# Side-chain substitutions in a minibinder against homogentisate 1,2-dioxygenase

The target is homogentisate 1,2-dioxygenase from *Sphingomonas*.

Target sequence: MPAIILIPLLFLAASPQAMPAMDHVPVACPAKAVPLPAGLEGWIRKRPSRAGATVKAATTLPLGTSVTATLLPTLALTYAVRPGKPGTPANSGGMFVFNVPDYGRYRVALGASAWIDVLSGKSPATSVAHSHGPDCTGIRKMVDFDLKPGRYLLQLAGNTAPTLSLMIVRVPSD

Starting binder sequence: SRAERRIELLIELNFFQKTLRIAEKEYRKTSRAFAKAKAAGKKEKADKLQEKLDKLKEMMKDLRKQIAKTKAKLAA

Backbone model:
């Protein structure tokens, strides 16, 4: 008589998990353009621009000009003030200057979550709003500042790619 | 597009290669400063410079890996 060997089946319940994928269909980005935030309608029309390694070499960025910024290795940079999140020596960053003609709210829009400072001389401006960009726009960070007329330094730090999409605009008044 | 992706990889490669050249230059400069500090018996300075050399060596190793990876993607 052959002996029957019963092997007990051990059922391992999967860890409690998020809802099944069928309840959550991933949303692909549409082929047509998605709405851009007010003032950032030009975001898609990018021009190349090189960031500066020093305050003196900082490139002027005209307001309303959307750029693909070519950044520099952190090792090559001399910031006006130490950035709040300087990143690693192999990260990228750089400096631009921009001119504020009128008292108003100004928005710095980025294609990644790099650190920014906006400086009048060595005095940092305090941001008044911070948000992520809308899905499918390529905008990943927006920071608003209330600025008086003058010349300002934008410091970029801790970026992981050699380039960064960047635009500075005056936020339209309501 | 495939052409846009290839351009992005070339920009990335150039950035890593430039960063490696800067790191190698800093390593040679720091090595000379270390040798000078050690010969002068400046232990605290020599220890700080050795720490910087170790960090630069680690960074250069990582950069060489990233350069090889990017070159492989371009060759595919």
């Amino acid at each position: 008589m052959p002996a029957i060997i019963l092997i007990p089946l051990l059922f391992l319940a999967a860890s409690p998990q998020a809802m099944p994928a069928m309840d959550h269909v991933p949303v692909a980005c549409p082929a047509k353009a998605v709405p851009l935030p007010a003032g950032l309608e030009g975001w898609i029309r990018k021009r190349p621009s090189r960031a500066g390694a020093t305050v003196k070499a900082a490139t002027t960025l005209p307001l309303g000009t959307s750029v693909t910024a070519t950044l520099l290795p952190t090792l090559a940079l001399t910031y006006a003030v130490r950035p709040g999140k300087p990143g690693t020596p192999a990260n990228s960053g750089g400096m631009f200057v921009f001119n504020v003609p009128d008292y108003g709210r100004y928005r710095v829009a980025l294609g990644a979550s790099a650190w920014i400072d906006v400086l009048s001389g060595k005095s940092p401006a305090t941001s008044v709003a911070h948000s992520h960009g809308p899905d499918c726009t390529g905008i990943r960070k927006m920071v608003d500042f209330d600025l008086k007329p003058g010349r300002y330094l934008l410091q970029l730090a801790g970026n992981t790619a050699p380039t960064l999409s960047l635009m500075i605009v005056r936020v339209p008044s309501d | 597009s495939r052409a846009e992706r290839r351009i992005e990889l070339l920009i990335e490669l150039n950035f890593f290669q430039k960063t490696l050249r800067i790191a190698e230059k800093e390593y040679r400069k720091t090595s000379r400063a270390f040798a000078k500090a050690k010969a002068a018996g400046k232990k605290e300075k020599a220890d700080k410079l050795q720490e910087k050399l170790d960090k630069l060596k680690e960074m250069m190793k990582d950069l060489r890996k990233q350069i090889a990876k990017t070159k492989a993607k371009l060759a595919a």

Every structure and every change in binding described here is computed rather than measured.

## Step 1: Glu12→Asp/Phe15→Ile

On this prediction, Glu12→Asp/Phe15→Ile in the binder would make binding much weaker. Both positions lie in helix 1, where Glu12 only grazes target Pro162, while Phe15 rests against target Leu72, Pro73, Ser92 and Pro162. The variant cannot be placed reliably on the target. Losing the broad aromatic ring is the likelier cause, although the paired substitutions cannot be separated. The starting design remains the parent sequence.

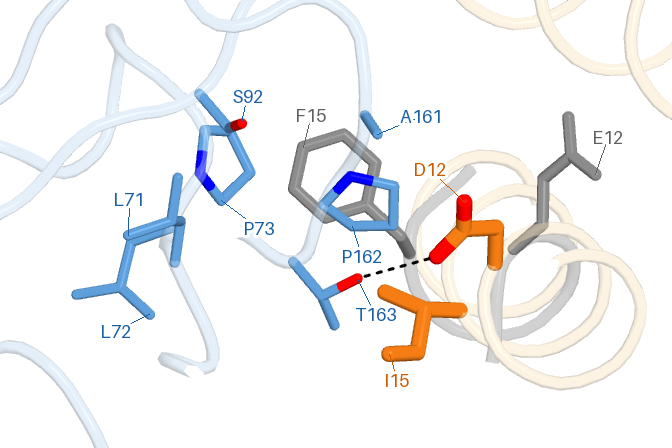
Phe15→Ile and Glu12→Asp, with old side chains in gray, new ones in orange, and target residues including Leu72, Pro73 and Pro162 in blue. In every panel, a dashed line is a polar contact in that particular model; the description keeps to bonds found in a majority of the models.

## Step 2: Thr19→Glu/Met59→Ala

Given Thr19→Glu/Met59→Ala, the model would expect greatly diminished binding. In the parent sequence, Thr19 of helix 1 meets target Pro73, and Met59 of helix 2 reaches target Leu75, Pro89 and Ala90. No dependable complex emerges for the variant, which is discarded. A charge beside a nonpolar proline ring could be responsible, as could the space left by alanine.

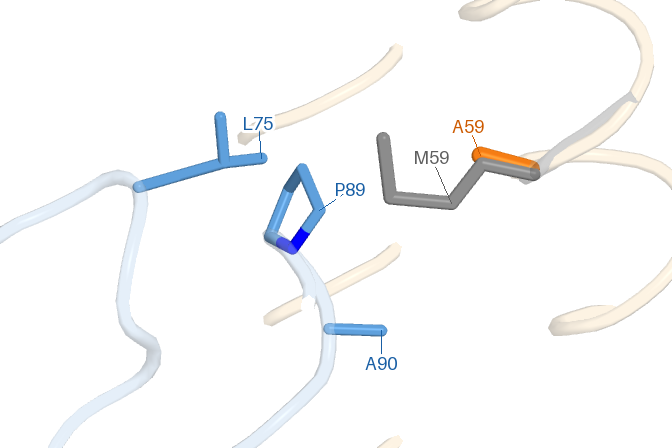
Met59→Ala, overlaid on the parent's pose, beside target Leu75, Pro89 and Ala90.

## Step 3: Met59→Ile

Met59→Ile appears to have essentially no effect on predicted binding. The shorter, branched side chain keeps the contact with target Pro89 but gives up target Leu75 and Ala90. This suggests that methionine's full reach is dispensable when a hydrophobic group still meets the proline. The parent sequence keeps Met59.

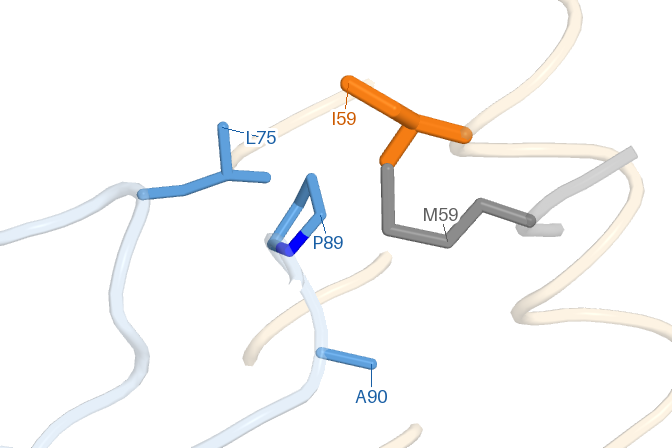
Met59→Ile beside target Leu75, Pro89 and Ala90.

## Step 4: Phe15→Arg

What Phe15→Arg does, in the model, is sharply reduce binding. A flexible, charged side chain replaces the ring that lies against target Leu72, Pro73, Ser92 and Pro162, and the binder's placement becomes uncertain. Because this substitution is made alone, it shows that position 15 matters in its own right. Arginine presumably pays to shed water on this largely nonpolar patch and gets little back. Phe15 stays.

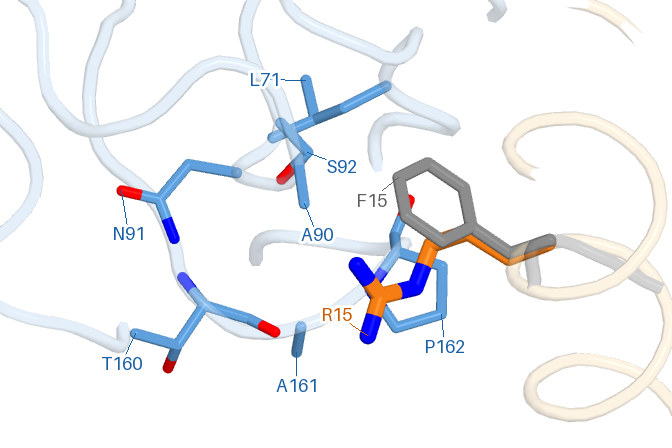
Phe15→Arg, overlaid on the parent's pose, near target Leu71, Ser92 and Pro162.

## Step 5: Met59→Leu

Modeling suggests that, upon Met59→Leu, the binder gains affinity for the target. Like isoleucine, leucine retains only target Pro89 among methionine's partners, so the local contacts do not explain its advantage. Over in helix 1, however, binder Lys18 and Ile22 now meet target Pro73. Leucine branches farther from the backbone than isoleucine and suits a helix well, so it may let the binder settle more favorably. Leu59 enters the parent sequence.

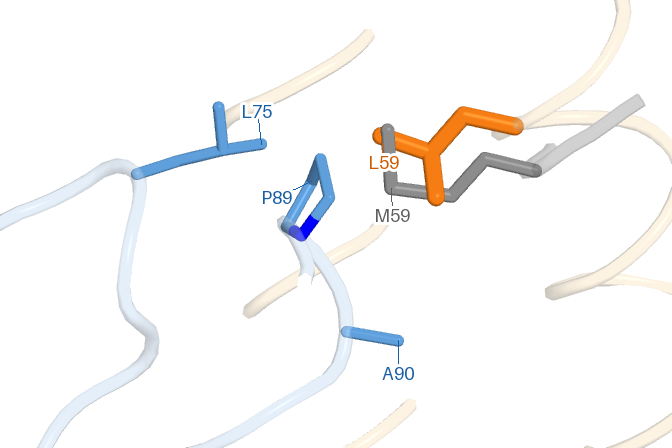
Met59→Leu beside target Leu75, Pro89 and Ala90.

## Step 6: Lys18→Phe

Lys18→Phe, when compared with the parent sequence, produces tighter predicted binding. Both side chains lie against target Pro73, but lysine offers a slender chain with a charged tip, whereas phenylalanine offers a broad nonpolar face. That better chemical match probably outweighs the accompanying loss of contact between binder Ile22 and the same proline. Phe18 is carried forward.

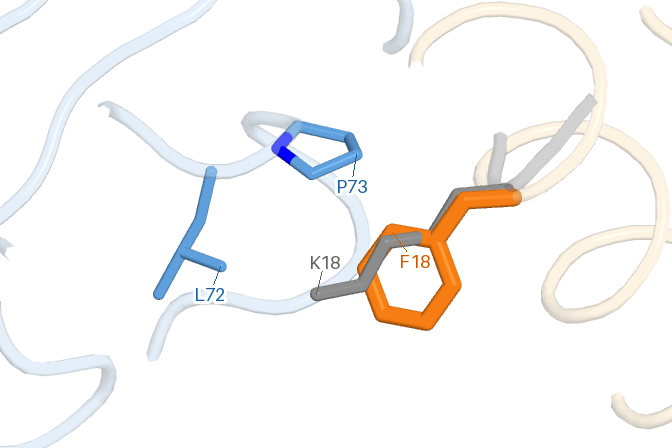
Lys18→Phe beside target Leu72 and Pro73.

## Step 7: Phe18→Leu/Lys52→Tyr

On this prediction, Phe18→Leu/Lys52→Tyr would make binding stronger. Leu18 still meets target Pro73, so that contact does not require an aromatic ring. In helix 2, Lys52 has no lasting contact with the target, while Tyr52 brushes target Leu75 and Pro89.

Other contacts shift too. Binder Ile22 regains target Pro73, binder Glu26 reaches target Leu75, and binder Leu59 adds target Ala90, while binder Ile11 leaves target Pro162. The gain may come from this redistribution, and neither substitution can be credited alone. Both join the parent sequence.

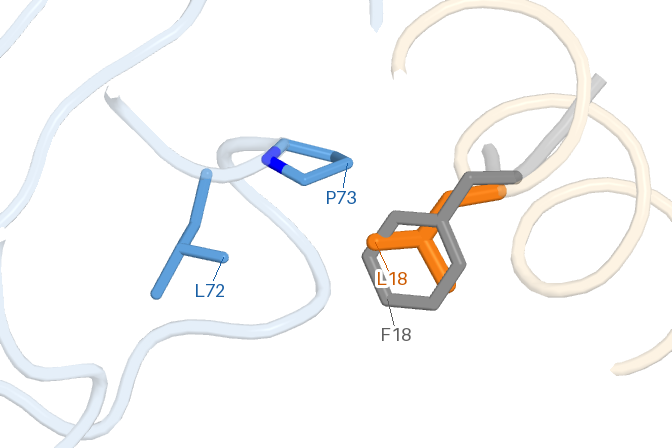
Phe18→Leu beside target Leu72 and Pro73.

## Step 8: Arg21→Lys/Ile22→Leu

Given Arg21→Lys/Ile22→Leu in helix 1, the model would expect improved binding. Neither residue at position 21 engages the target steadily, and Leu22 has the same partners as Ile22: target Pro73, Leu75 and Ala76. The new contacts arise in helix 2, where binder Tyr52 and Leu56 settle against target Pro89. A differently shaped side chain at position 22 may adjust how both helices sit, though a contribution from Lys21 cannot be excluded. Both substitutions are kept.

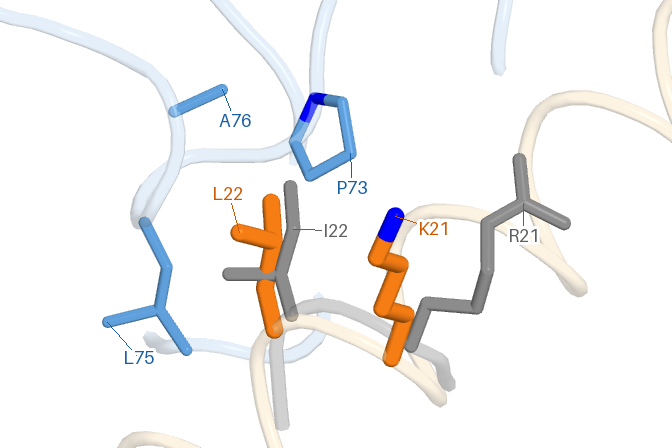
Ile22→Leu and Arg21→Lys with target Pro73, Leu75 and Ala76.

## Step 9: Leu22→Val/Glu26→Val

Leu22→Val/Glu26→Val appears to impair predicted binding severely. Val22 keeps target Leu75 and Ala76 but misses target Pro73, and Val26 loses the contact that glutamate makes with target Leu75. Binder Tyr52, Leu56 and Leu59 all lose their packing against target Pro89, although binder Ile11 recovers target Pro162. Valine is hydrophobic, but it may be too short here, and it is less favorable in a helix than either residue it replaces. The parent sequence is unchanged.

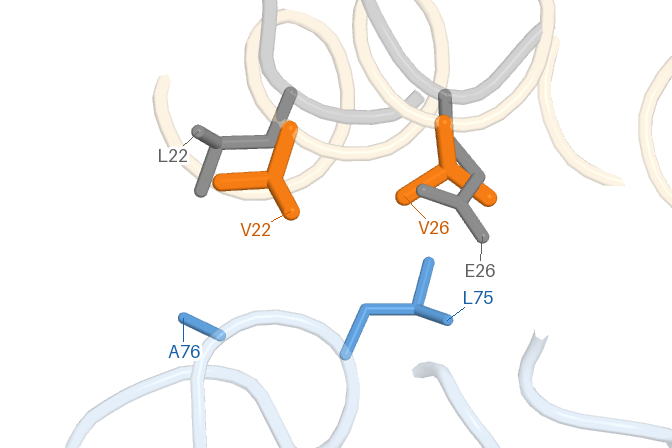
Leu22→Val/Glu26→Val near target Leu75 and Ala76, with the parent overlaid on the new pose.

## Step 10: Thr19→Tyr/Tyr52→Lys

What Thr19→Tyr/Tyr52→Lys does, according to the model, is greatly reduce binding. No trustworthy arrangement is found, so only the old contacts offer clues. Tyrosine may be too bulky for the place Thr19 occupies against target Pro73, and restoring Lys52 removes a ring that now rests on target Pro89. Either change could be costly, and neither is kept.

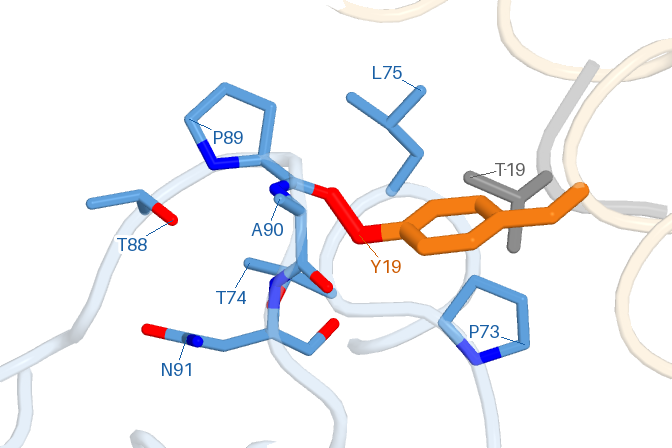
Thr19→Tyr among target residues including Pro73, Leu75 and Pro89.

## Step 11: Leu22→Glu/Glu26→His

Modeling suggests that, upon Leu22→Glu/Glu26→His, the binder loses much of its affinity. In the parent sequence, Leu22 covers target Pro73, Leu75 and Ala76, with binder Glu26 also leaning on that leucine. The variant has no well-defined bound position. A carboxylate on this nonpolar surface is a plausible cause, but the share due to His26 is unknown. The pair is dropped.

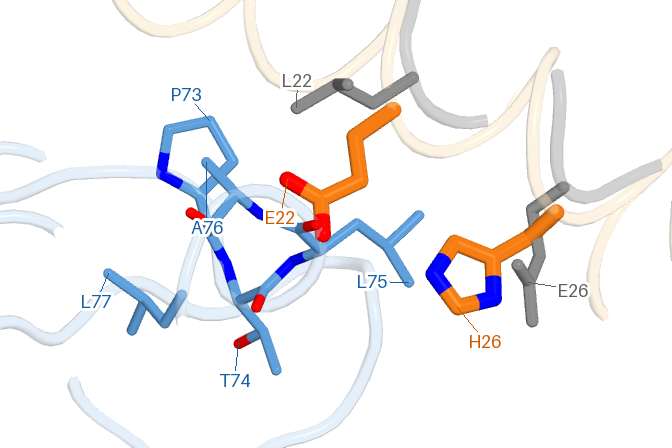
Leu22→Glu/Glu26→His, overlaid on the parent's pose, near target Pro73, Leu75 and Ala76.

## Step 12: Phe15→Asn/Leu22→Val

Phe15→Asn/Leu22→Val, when compared with the parent sequence, produces far looser predicted binding. The substitutions shrink two binder side chains that share target Pro73 and between them extend from target Pro162 to Ala76. The model cannot settle on a complex. Lost nonpolar coverage would agree with steps 1 and 9, although the cost cannot be apportioned. Phe15 and Leu22 remain.

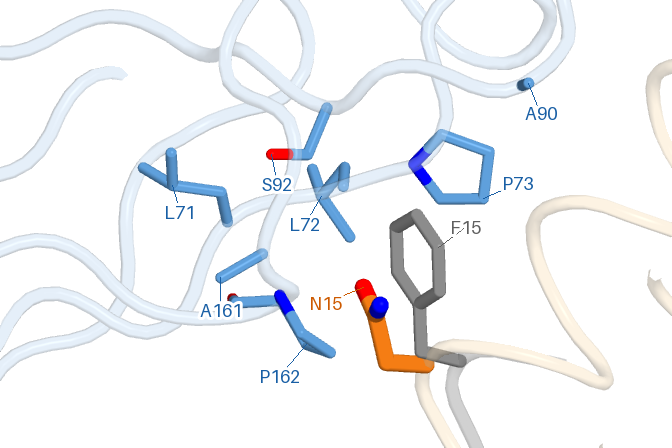
Phe15→Asn, overlaid on the parent's pose, near target Leu72, Pro73, Ser92 and Pro162.

## Step 13: Lys55→Met

On this prediction, Lys55→Met would leave binding about the same. Lys55, in helix 2, has no persistent partner on the target, whereas methionine reaches target Pro89. Binder Tyr52, Leu56 and Leu59 already meet that proline, so there may be little left to gain from another contact. The substitution is not adopted.

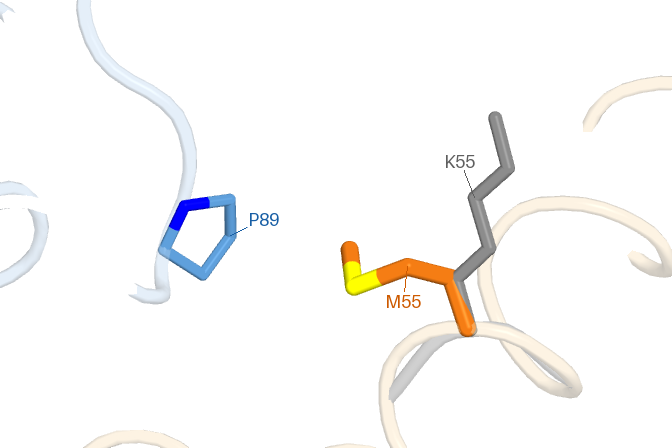
Lys55→Met beside target Pro89.

## Step 14: Phe34→Tyr/Lys65→Arg

Given Phe34→Tyr/Lys65→Arg, the model would expect essentially unaltered binding. Neither position 34 in helix 1 nor position 65 in helix 2 holds a steady contact with the target, before or after. A neutral result is reasonable for conservative substitutions outside the interface. The parent sequence stands.

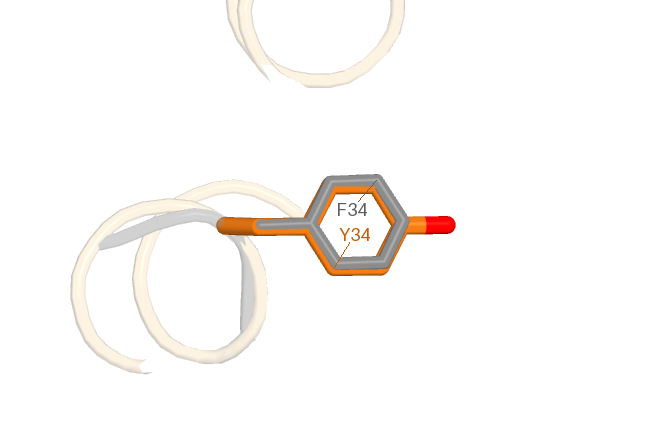
Phe34→Tyr, with the parent overlaid on the new pose and no target residue near enough to draw.

## Step 15: Phe15→Tyr

Phe15→Tyr appears, in the model, to impair binding greatly. Tyrosine adds only a hydroxyl group, yet the binder takes up a different pose. The ring leaves target Leu72, Pro73, Ser92 and Pro162 for target Lys85 and Pro86, and Tyr15 forms a hydrogen bond to the backbone of target Gly87. The original site may lack the room or a polar partner for the hydroxyl, and the new contacts evidently do not compensate. Phe15 is retained.

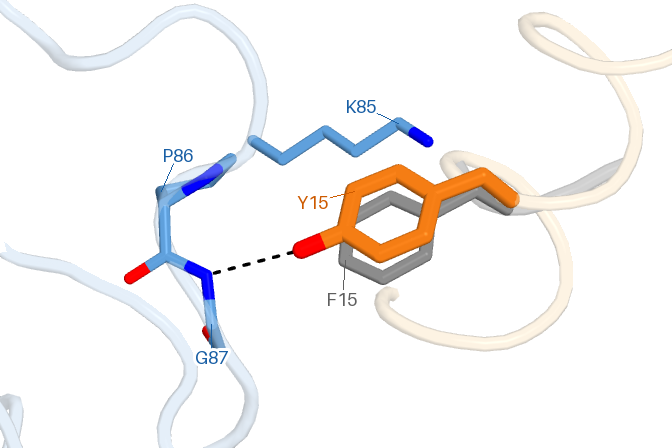
Phe15→Tyr near target Lys85, Pro86 and Gly87, with the parent overlaid on the new pose.

## The resulting design

The best design is the parent sequence established in step 8. It differs from the start by Lys18→Leu/Arg21→Lys/Ile22→Leu/Lys52→Tyr/Met59→Leu and is predicted to bind far better, with a confidently modeled interface.

Final binder sequence: SRAERRIELLIELNFFQLTLKLAEKEYRKTSRAFAKAKAAGKKEKADKLQEYLDKLKELMKDLRKQIAKTKAKLAA

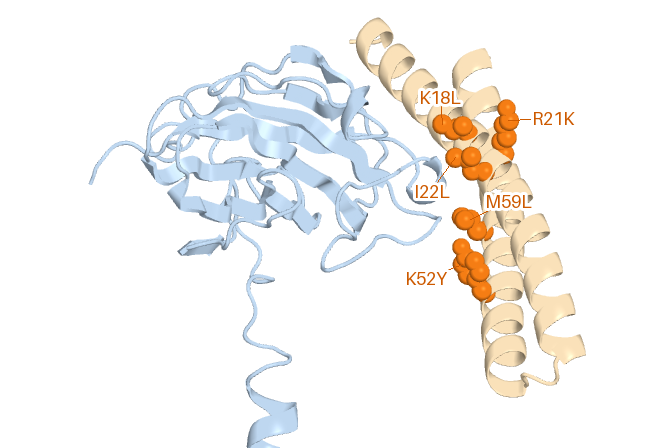
The whole final complex, with the target in pale blue, the binder in pale orange, and side chains that differ from the start as orange spheres.

## What the target wants from a binder

The predictions favor nonpolar side chains fitted around the target's loop prolines, Pro73, Pro89 and Pro162, and its helical Leu75 and Ala76. In binder helix 1, the clearest preference is phenylalanine at position 15, against target Leu72, Pro73, Ser92 and Pro162. A hydrophobic residue at position 18 and the small Thr19 also meet target Pro73. Binder Leu22 spans target Pro73, Leu75 and Ala76, and binder Glu26 has the length to reach that leucine. In helix 2, Tyr52, Leu56 and Leu59 gather around target Pro89, with leucine preferred to methionine or isoleucine at position 59.

The predictions disfavor every tested replacement of binder Phe15, even tyrosine. On the less certain evidence of paired substitutions, they also argue against a charged or bulky residue at position 19, valine or glutamate at 22, valine or histidine at 26, a return to lysine at 52, and alanine at 59. An added contact with target Pro89 from position 55 brings no expected gain, nor do conservative changes at 34 and 65. The modeled improvements come mainly with refinements to the shape and nonpolar character of side chains already at the interface.